# Supplementary Note: Interface mutations in a nanobody against an HRDC domain-containing protein from Pseudomonadota

Target, HRDC domain-containing protein: MKYRFFHILACDPAAETEVLNRFLAERRIVAVDRQFVADGGNSFWALSVTYRDGTSADPTGAPNRPEKTRIDYREVFDERDFATFVALRTLRKELAETEGVPAYALFTNEQLAAMVRGKVRTIADLAAIEGVGKSRVEKYAAAFLKVLADSLKTTVTEEKDCAPSAD

Starting nanobody, the first baseline: EVQLVESGGGLVQPGGSLRLSCTASGMISKLSFMGWYRQAPGNQRELAATILNKGLAIYADSVKGRFTISRDKNTVYLQMNSLKPEDTAVYYCHLFTFSLGLPPKEYWGQGTQVTVSS

Predicted starting complex, target first:
């Protein structure tokens, strides 16, 4: 019996999830235990995988990587839309902490970005986003729609700084 | 049922300061926004500031840097500095409560007049 531990960040799980899935496919799995650790923006899944050695295959290896492409939403959105996206991420973080679940169990970054791009205002708009199930809409729609309404309807005042294209 | 008790409005000269407070009486859920919306004569009601518990704060662009929202459980405070005549409005305390999986509930105060006049 052997154990392998994984640490999967809730805010950016894709690369470590691929590593986990590849490990599971290559071994004889006895058990997978998982626990969410809520730590704000550092929330993560702790996984303990119990497995048996297979026949000795020569695994070439190693850790080429996860190659992870981060989307820089500052480059995707103008300043107002980026501020809305940040507010939605902060809301997701606070709700996830209150519920004791990972942030992506509410909505992924791409789903939050879709809310901003689509100027989501109704439950129907929210439900139309790819991968958003009815259960999550019923649970979380009220909070997210309120933030979207408050952020998208604010009156423009002076912009701070000329928003150069950098940063 | 929840009731909102507001205080702190009044008349002030341009450049002055006021502090609004609002207390929710009764039981509110663990997750709630509290804050203020304001309405000047002839205008629609608009956000001034709101805060989720003690974390996420959202300000209207017109008040950023001048207003500060803060909250202690059922009481929310709005510190309004560098007041301008454009800030003249009735300020309504707003409570938005939600329990996940249930419809949200909204509550409004009676409104507090803030007048900024030379």
């Amino acid at each position: 019996m052997k154990y392998r531990f994984f640490h999967i960040l809730a805010c950016d799980p894709a690369a470590e999830t691929e590593v986990l899935n590849r490990f599971l496919a290559e071994r004889r799995i006895v058990a997978v235990d998982r626990q969410f650790v809520a730590d704000g923006g550092n929330s993560f899944w702790a996984l303990s995988v119990t497995y048996r050695d297979g026949t000795s295959a020569d695994p070439t290896g190693a850790p080429n990587r996860p190659e992870k492409t981060r989307i820089d939403y500052r480059e995707v959105f103008d300043e107002r839309d980026f501020a809305t996206f940040v507010a939605l991420r902060t809301l997701r973080k606070e709700l996830a902490e209150t519920e004791g679940v990972p942030a992506y169990a509410l909505f992924t970054n791409e789903q939050l970005a879709a809310m901003v791009r689509g100027k989501v205002r109704t439950i129907a708009d929210l439900a139309a986003i790819e991968g958003v199930g009815k259960s999550r809409v019923e649970k979380y729609a009220a909070a997210f729609l309120k933030v979207l309404a408050d952020s998208l309807k604010t009156t423009v005042t002076e912009e701070k700084d000329c928003a150069p294209s950098a940063d | 049922e929840v009731q909102l008790v507001e205080s702190g409005g009044g008349l002030v000269q341009p450049g002055g300061s006021l502090r609004l407070s609002c207390t929710a009486s009764g039981m509110i859920s663990k997750l709630s926004f509290m804050g203020w919306y304001r309405q000047a004569p002839g205008n629609q009601r608009e956000l001034a500031a709101t805060i989720l518990n003690k974390g996420l704060a959202i300000y209207a662009d017109s008040v950023k840097g001048r207003f500060t929202i803060s909250r202690d459980k059922n009481t929310v405070y709005l510190q309004m500095n560098s007041l301008k005549p454009e800030d003249t409005a009735v300020y309504y305390c707003h409570l938005f409560t939600f329990s996940l999986g249930l419809p949200p509930k909204e509550y409004w105060g009676q409104g507090t007049q803030v007048t900024v006049s030379s």

The structures and outcomes described here were all computed by a predictive model, and none has been tested in the laboratory. Residues are numbered sequentially along each chain as shown, not by an antibody scheme.

## CDR2 and the tip of CDR3

The first variant carried L56A, in CDR2 of the binder. It was predicted to weaken binding, and the baseline was kept. In the baseline, Leu56 rested against Ala87, Thr90 and Leu91 of the target, and its backbone hydrogen-bonded to Glu94. Ala56 kept only the contact with Thr90. The binder's Tyr37 also lost its hydrogen bond to Lys146, while Leu52 gained contact with Leu91. Alanine is probably too small to cover this largely nonpolar patch.

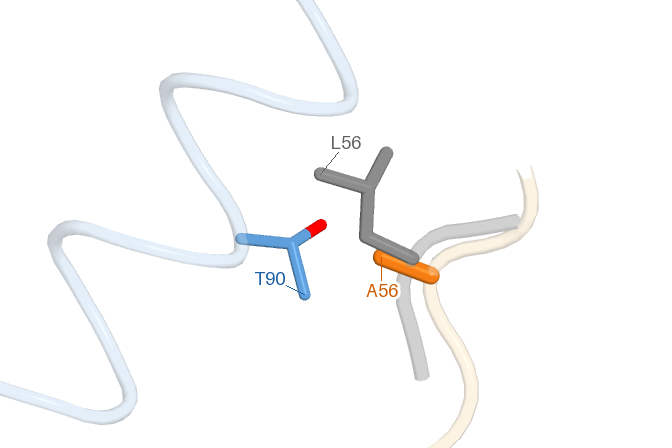
L56A, with the old binder laid onto the new pose; the old side chain is gray, the new one orange and target residue Thr90 blue. Each close-up shows one of several predicted models, with close polar atoms joined by dashes; the text counts only contacts that most of the models share.

The next variant combined N53S in CDR2 with F96Y and P104G in CDR3. Together these mutations were predicted to be deleterious, so the baseline did not change. Position 53 had no steady target contact before or after. Phe96 had lain against Ala142 and Lys146; Tyr96 kept Lys146 and formed a side-chain hydrogen bond to the backbone of Ala142. Gly104 only grazed Ala142, where Pro104 had made fuller contact, and the binder's Phe98 lost its contact with Leu95. Two new contacts, Lys54 with Glu94 and a backbone hydrogen bond between Gly101 and Lys139, did not make up the difference. The three changes cannot be separated here.

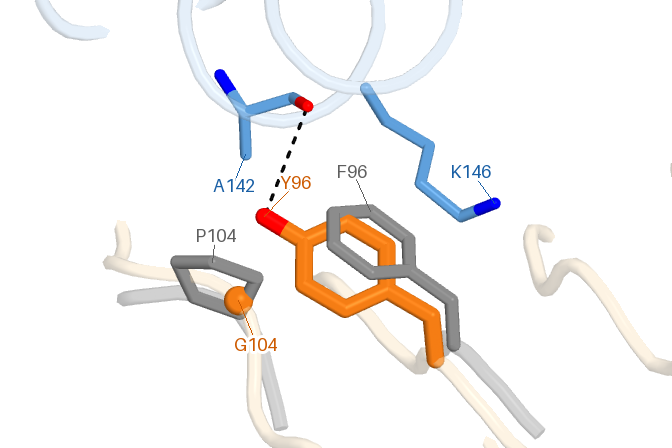
F96Y and P104G beside target residues Ala142 and Lys146.

T50S and Y59I, in CDR2, were then tried with L100E in CDR3. The combination was predicted to weaken binding strongly and was not carried forward. In the baseline, Thr50 lightly touched Lys146 and Asp150, Tyr59 had no steady contact, and Leu100 sat against Glu99 and Lys139. The model could not place the variant with confidence, so no new contacts can be read. L100E would bring a negative charge near Glu99, a possible source of repulsion, although Lys139 might offset it. The share of each mutation is unknown.

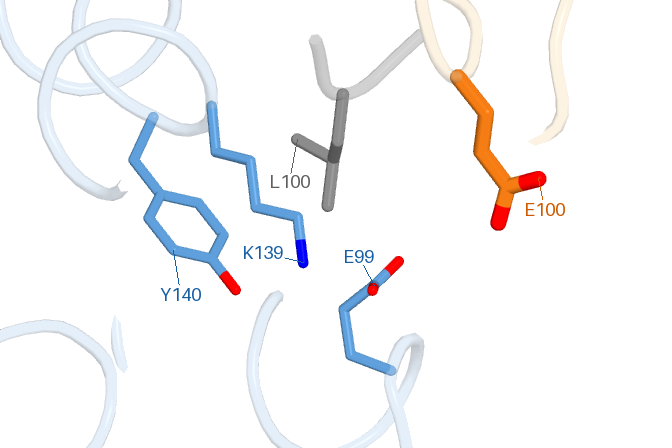
L100E, with the variant laid onto the earlier design's pose, near target residues Glu99, Lys139 and Tyr140.

## Phe33 in CDR1, and its neighbors

F33W replaced one aromatic residue of CDR1 with a larger one. It was predicted to be strongly deleterious, leaving the baseline in place. Phe33 had nestled against Lys146 and Val147 of the target, but with Trp33 the model found no binding arrangement it trusted. Since both side chains are aromatic, the likelier problem is size: tryptophan may be too bulky for the space that phenylalanine fills.

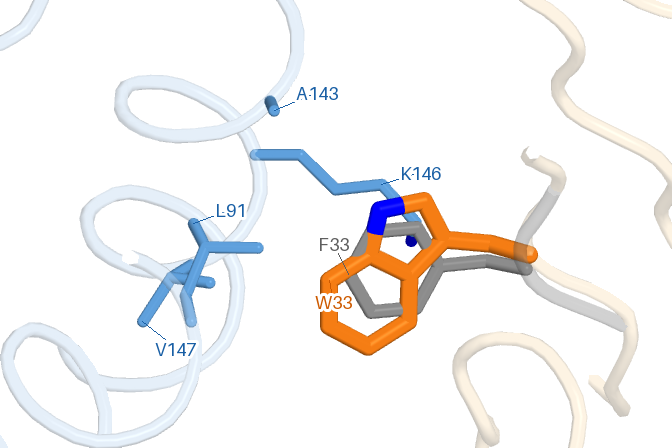
F33W near target residues Leu91, Ala143, Lys146 and Val147.

L52F, in CDR2, was predicted to be roughly neutral, and the baseline stayed as it was. Leu52 had touched Glu94; Phe52 kept that contact and added one with Leu91. The larger nonpolar side chain was evidently accommodated in the model, but the extra contact brought no clear predicted gain.

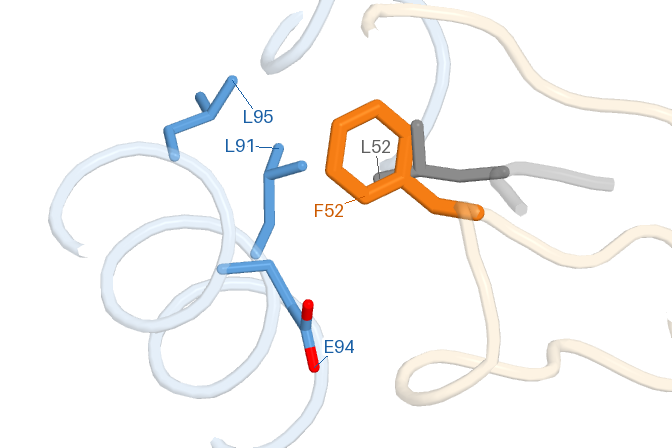
L52F with target residues Leu91, Glu94 and Leu95.

Three CDR3 mutations followed as a set: T97L, L100G and P104G. The set was predicted to weaken binding by a large margin and was discarded. Thr97 had made no steady target contact, Leu100 had lain against Glu99 and Lys139, and Pro104 had met Ala142. No reliable pose emerged for the variant. Two of the changes replaced contacting side chains with glycine, which has none to offer, and this loss of nonpolar surface may have contributed. The set does not show which mutation mattered most.

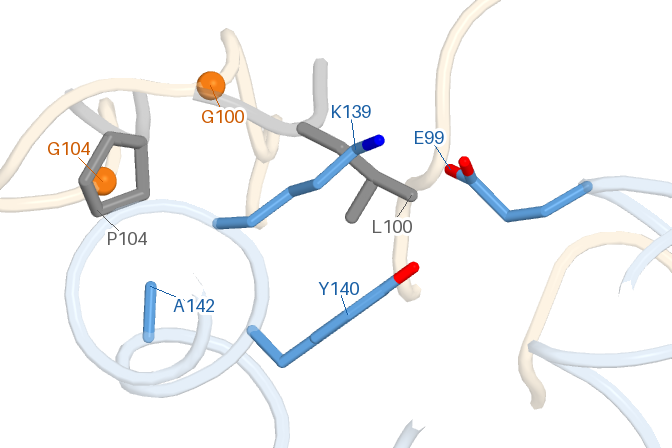
L100G and P104G near target residues Glu99, Lys139, Tyr140 and Ala142.

Y59E placed a negative charge near the end of CDR2. The prediction was neutral, and the baseline was retained. Tyr59 had no steady contact with the target, and Glu59 did no more than brush Thr154. A position this far from the target probably has little direct influence, even when its charge changes.

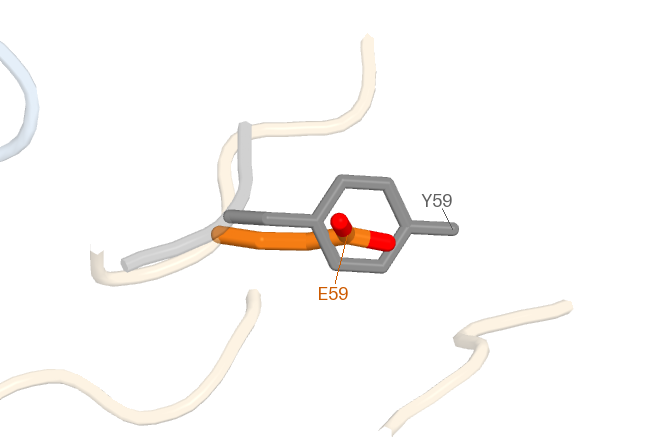
Y59E, with no target residue close enough to be drawn.

## CDR1 and CDR2 across the helical surface

L31F and F33W, both in CDR1, were joined with G101R in CDR3. This variant was predicted to be strongly deleterious, and the baseline stood. Leu31 had contacted Leu95 and Thr98, Phe33 had contacted Lys146 and Val147, and Gly101 had come just within reach of Glu138. None of the replacements could be placed with confidence. F33W alone had already given an equally poor prediction, so it could account for this result, while the effects of L31F and G101R remain unresolved.

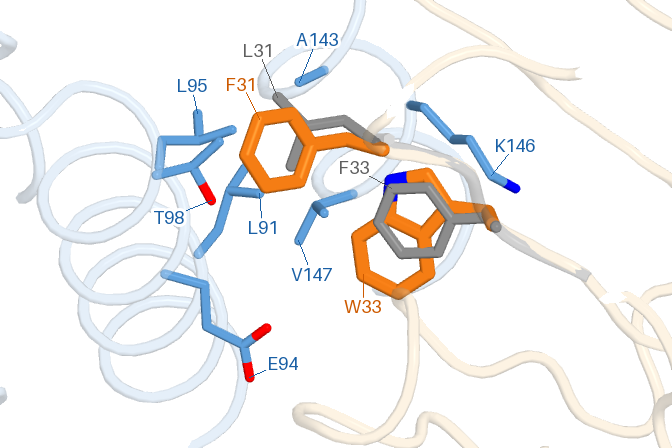
L31F and F33W, with the variant laid onto the earlier design's pose, near target residues Leu91, Glu94, Leu95, Thr98, Ala143, Lys146 and Val147.

The next variant brought together L52P and I58L in CDR2 and F96L in CDR3. It was predicted to weaken binding severely and was not adopted. Before the change, Leu52 touched Glu94, Ile58 sat against Val147 and Asp150, and Phe96 covered Ala142 and Lys146. The new pose was too uncertain to interpret. F96L gave up an aromatic ring at a contacting position, which may have hurt, but the three mutations were not tested apart.

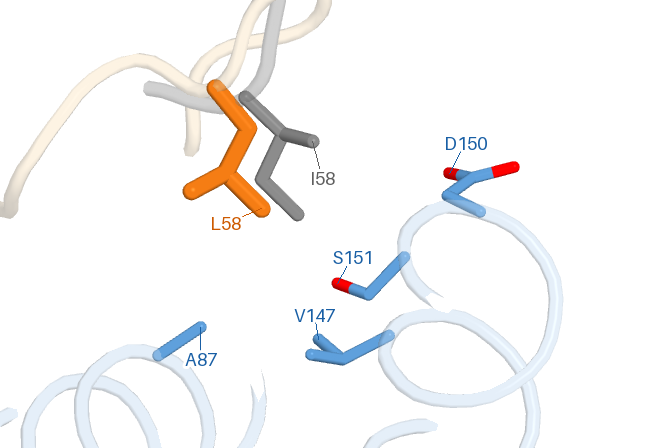
I58L, with the variant laid onto the earlier design's pose, near target residues Ala87, Val147, Asp150 and Ser151.

L31H and F33E in CDR1 were paired with L52H in CDR2. The prediction was again strongly deleterious, and the baseline was unchanged. All three original side chains were nonpolar and in contact: Leu31 with Leu95 and Thr98, Phe33 with Lys146 and Val147, and Leu52 with Glu94. No dependable pose was obtained for the variant. Glu33 might have attracted Lys146, but a charged group is poorly suited to lie against Val147. The contribution of each mutation remains open.

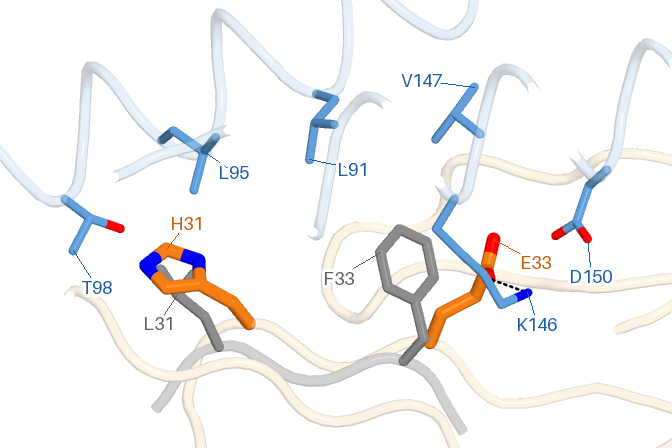
L31H and F33E near target residues Leu91, Leu95, Thr98, Lys146, Val147 and Asp150.

F33V tested a smaller nonpolar residue at position 33. It was predicted to weaken binding greatly, so Phe33 was kept. The contacts of Phe33 with Lys146 and Val147 had no trustworthy counterpart in the variant, whose pose was uncertain. Valine is nonpolar but much smaller than phenylalanine and not aromatic, so it probably fills the site too poorly.

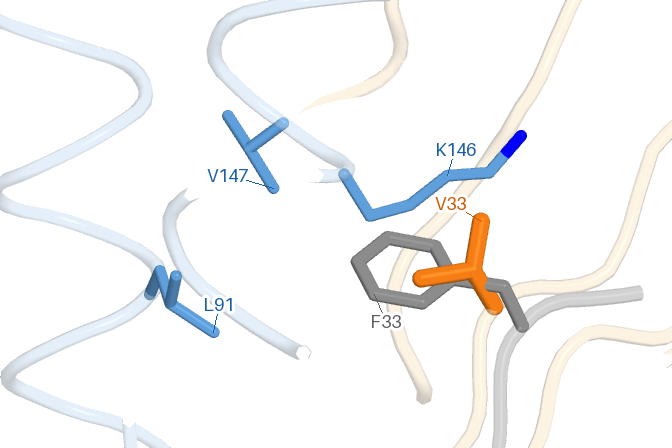
F33V near target residues Leu91, Lys146 and Val147.

I58T, in CDR2, was predicted to be deleterious, and the baseline was kept. Ile58 had rested against Val147 and Asp150; Thr58 only skimmed Asp150. Contacts elsewhere in the binder went too: Tyr37 lost its hydrogen bond to Lys146, and Leu56 lost both its contact with Leu91 and its backbone hydrogen bond to Glu94. Threonine is more polar than isoleucine, which probably makes it a weaker partner for Val147.

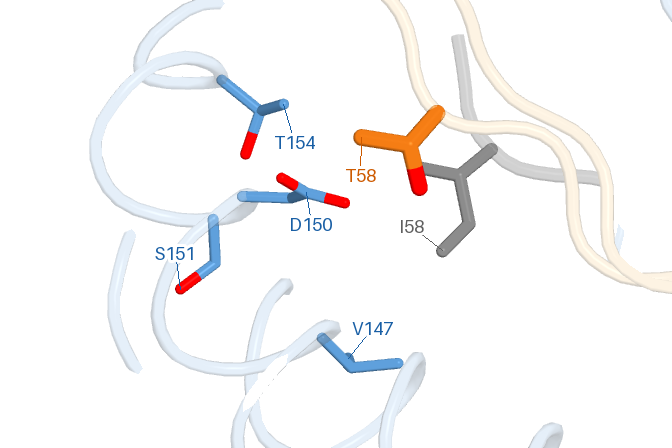
I58T near target residues Val147, Asp150, Ser151 and Thr154.

## The CDR3 loop

N53S in CDR2 was combined with T97D and P104G in CDR3. This variant was predicted to strengthen binding, and it became the new baseline. Positions 53 and 97 had no steady target contact before or after, and Gly104 touched Ala142 only lightly, where Pro104 had sat firmly against it. The gains lay elsewhere: Leu102 reached Ile123 and Val137, and the backbone of Gly55 hydrogen-bonded to Glu94. Leu31 lost Leu95. The new nonpolar contacts of Leu102 may have helped, but the contacts do not show which mutation produced them.

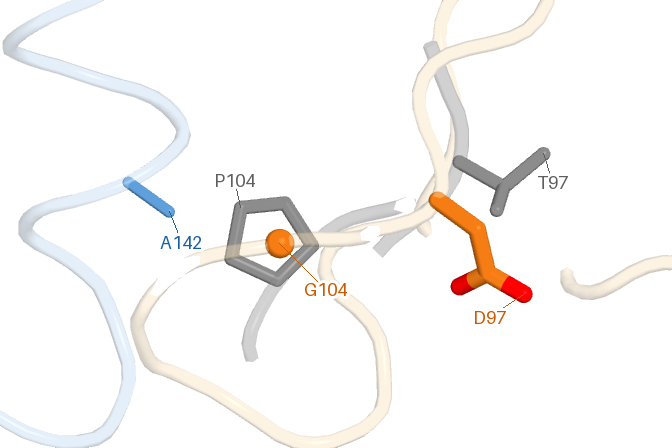
T97D and P104G, with target residue Ala142.

P103G was made on this new baseline. It was predicted to be strongly deleterious and was rejected. Residue 103 itself touched Ala142 only lightly, both as proline and as glycine. Its neighbor Leu102, however, lost its contacts with Ile123 and Val137 and its backbone hydrogen bond with Glu138. Glycine has no side chain, and its greater flexibility may have let this part of the loop shift.

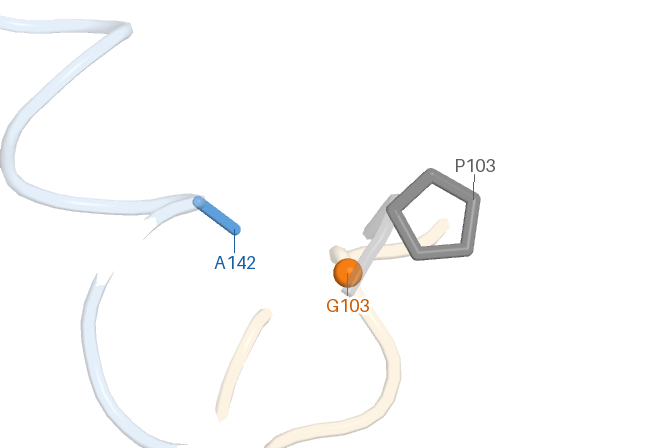
P103G near target residue Ala142.

F98H, also in CDR3, was predicted to weaken binding strongly, and the baseline was left unaltered. Phe98 had covered Leu95 and Ala143, whereas His98 kept only Ala143. The binder's Leu31 did regain Leu95, but this did not rescue the prediction. Histidine is smaller and more polar than phenylalanine, which probably suits this nonpolar contact less well.

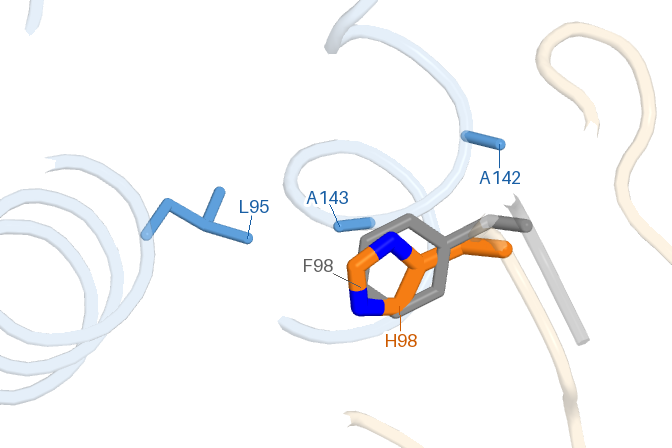
F98H near target residues Leu95, Ala142 and Ala143.

P103V returned to position 103 with a different side chain. It was predicted to be beneficial and became the next baseline. Val103 lightly touched Ile123 as well as Ala142. Phe98 gained contact with Ala142, and Gly101 formed backbone hydrogen bonds with Ala141 and Ala142. In exchange, Leu31 lost Thr98, and the side chain of Leu102 moved off Ala141 and Ala142. Valine's nonpolar side chain may suit this spot, though most of the visible gains were at neighboring residues.

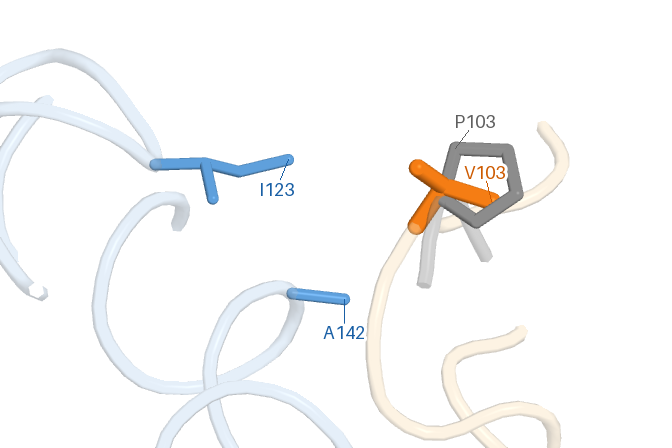
P103V near target residues Ile123 and Ala142.

F96Y was tested by itself on the updated baseline. It was predicted to weaken binding and was not carried forward. Tyr96 kept the contacts of Phe96 with Ala142 and Lys146 and added a side-chain hydrogen bond to the backbone of Ala142. Leu31 regained Leu95 and Thr98, and Leu100 gained Glu99, while Phe98 lost Ala142. These contacts do not readily explain the poorer prediction.

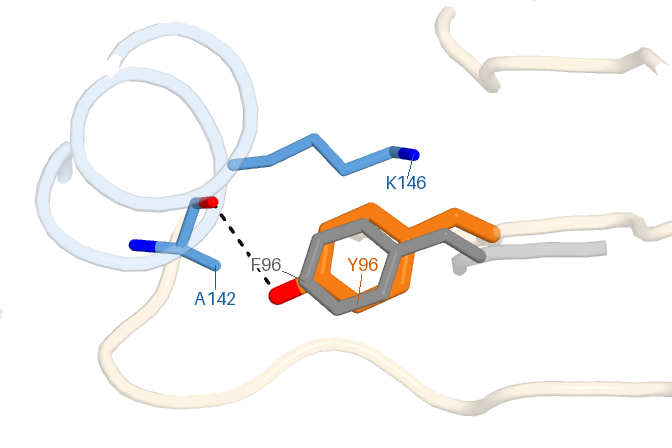
F96Y near target residues Ala142 and Lys146.

## The final design

The overall best was the baseline carrying N53S, T97D, P103V and P104G, predicted to bind far more strongly than the starting nanobody.

Final nanobody: EVQLVESGGGLVQPGGSLRLSCTASGMISKLSFMGWYRQAPGNQRELAATILSKGLAIYADSVKGRFTISRDKNTVYLQMNSLKPEDTAVYYCHLFDFSLGLVGKEYWGQGTQVTVSS

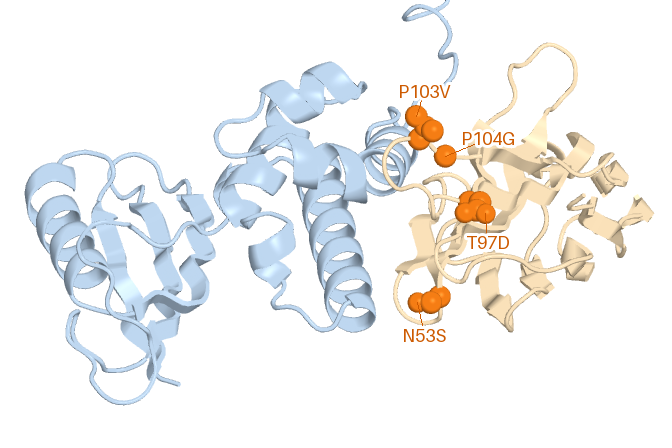
The whole final complex, with the target pale blue, the binder pale orange and the side chains that differ from the start shown as orange spheres.

## What this target wants from a binder

The predictions favor a mainly nonpolar binder surface against the target's helices. In CDR1, position 33 favored phenylalanine beside Lys146 and Val147: both larger tryptophan and smaller valine were strongly disfavored when tested alone. In CDR2, leucine at 56 was favored over alanine for covering Ala87, Thr90 and Leu91, and isoleucine at 58 over threonine beside Val147. Position 52 tolerated either leucine or phenylalanine.

In CDR3, the predictions favored phenylalanine at 98, where histidine gave up Leu95. They also favored phenylalanine over tyrosine at 96, even though tyrosine gained a hydrogen bond. At 103, valine was preferred to proline, and glycine was strongly disfavored, perhaps because Leu102 then lost its hold on Ile123 and Val137.

Other lessons are less certain. N53S, T97D and P104G helped as a set, so none can be credited alone. Changes at 31 and 100 appeared only in combinations that fared badly, which leaves their own effects unknown. Glutamate at 59, largely clear of the target, was neutral. Overall, the predictions advise against shrinking or adding polarity to the contacting side chains at 33, 56, 58, 96 and 98, and against glycine at 103.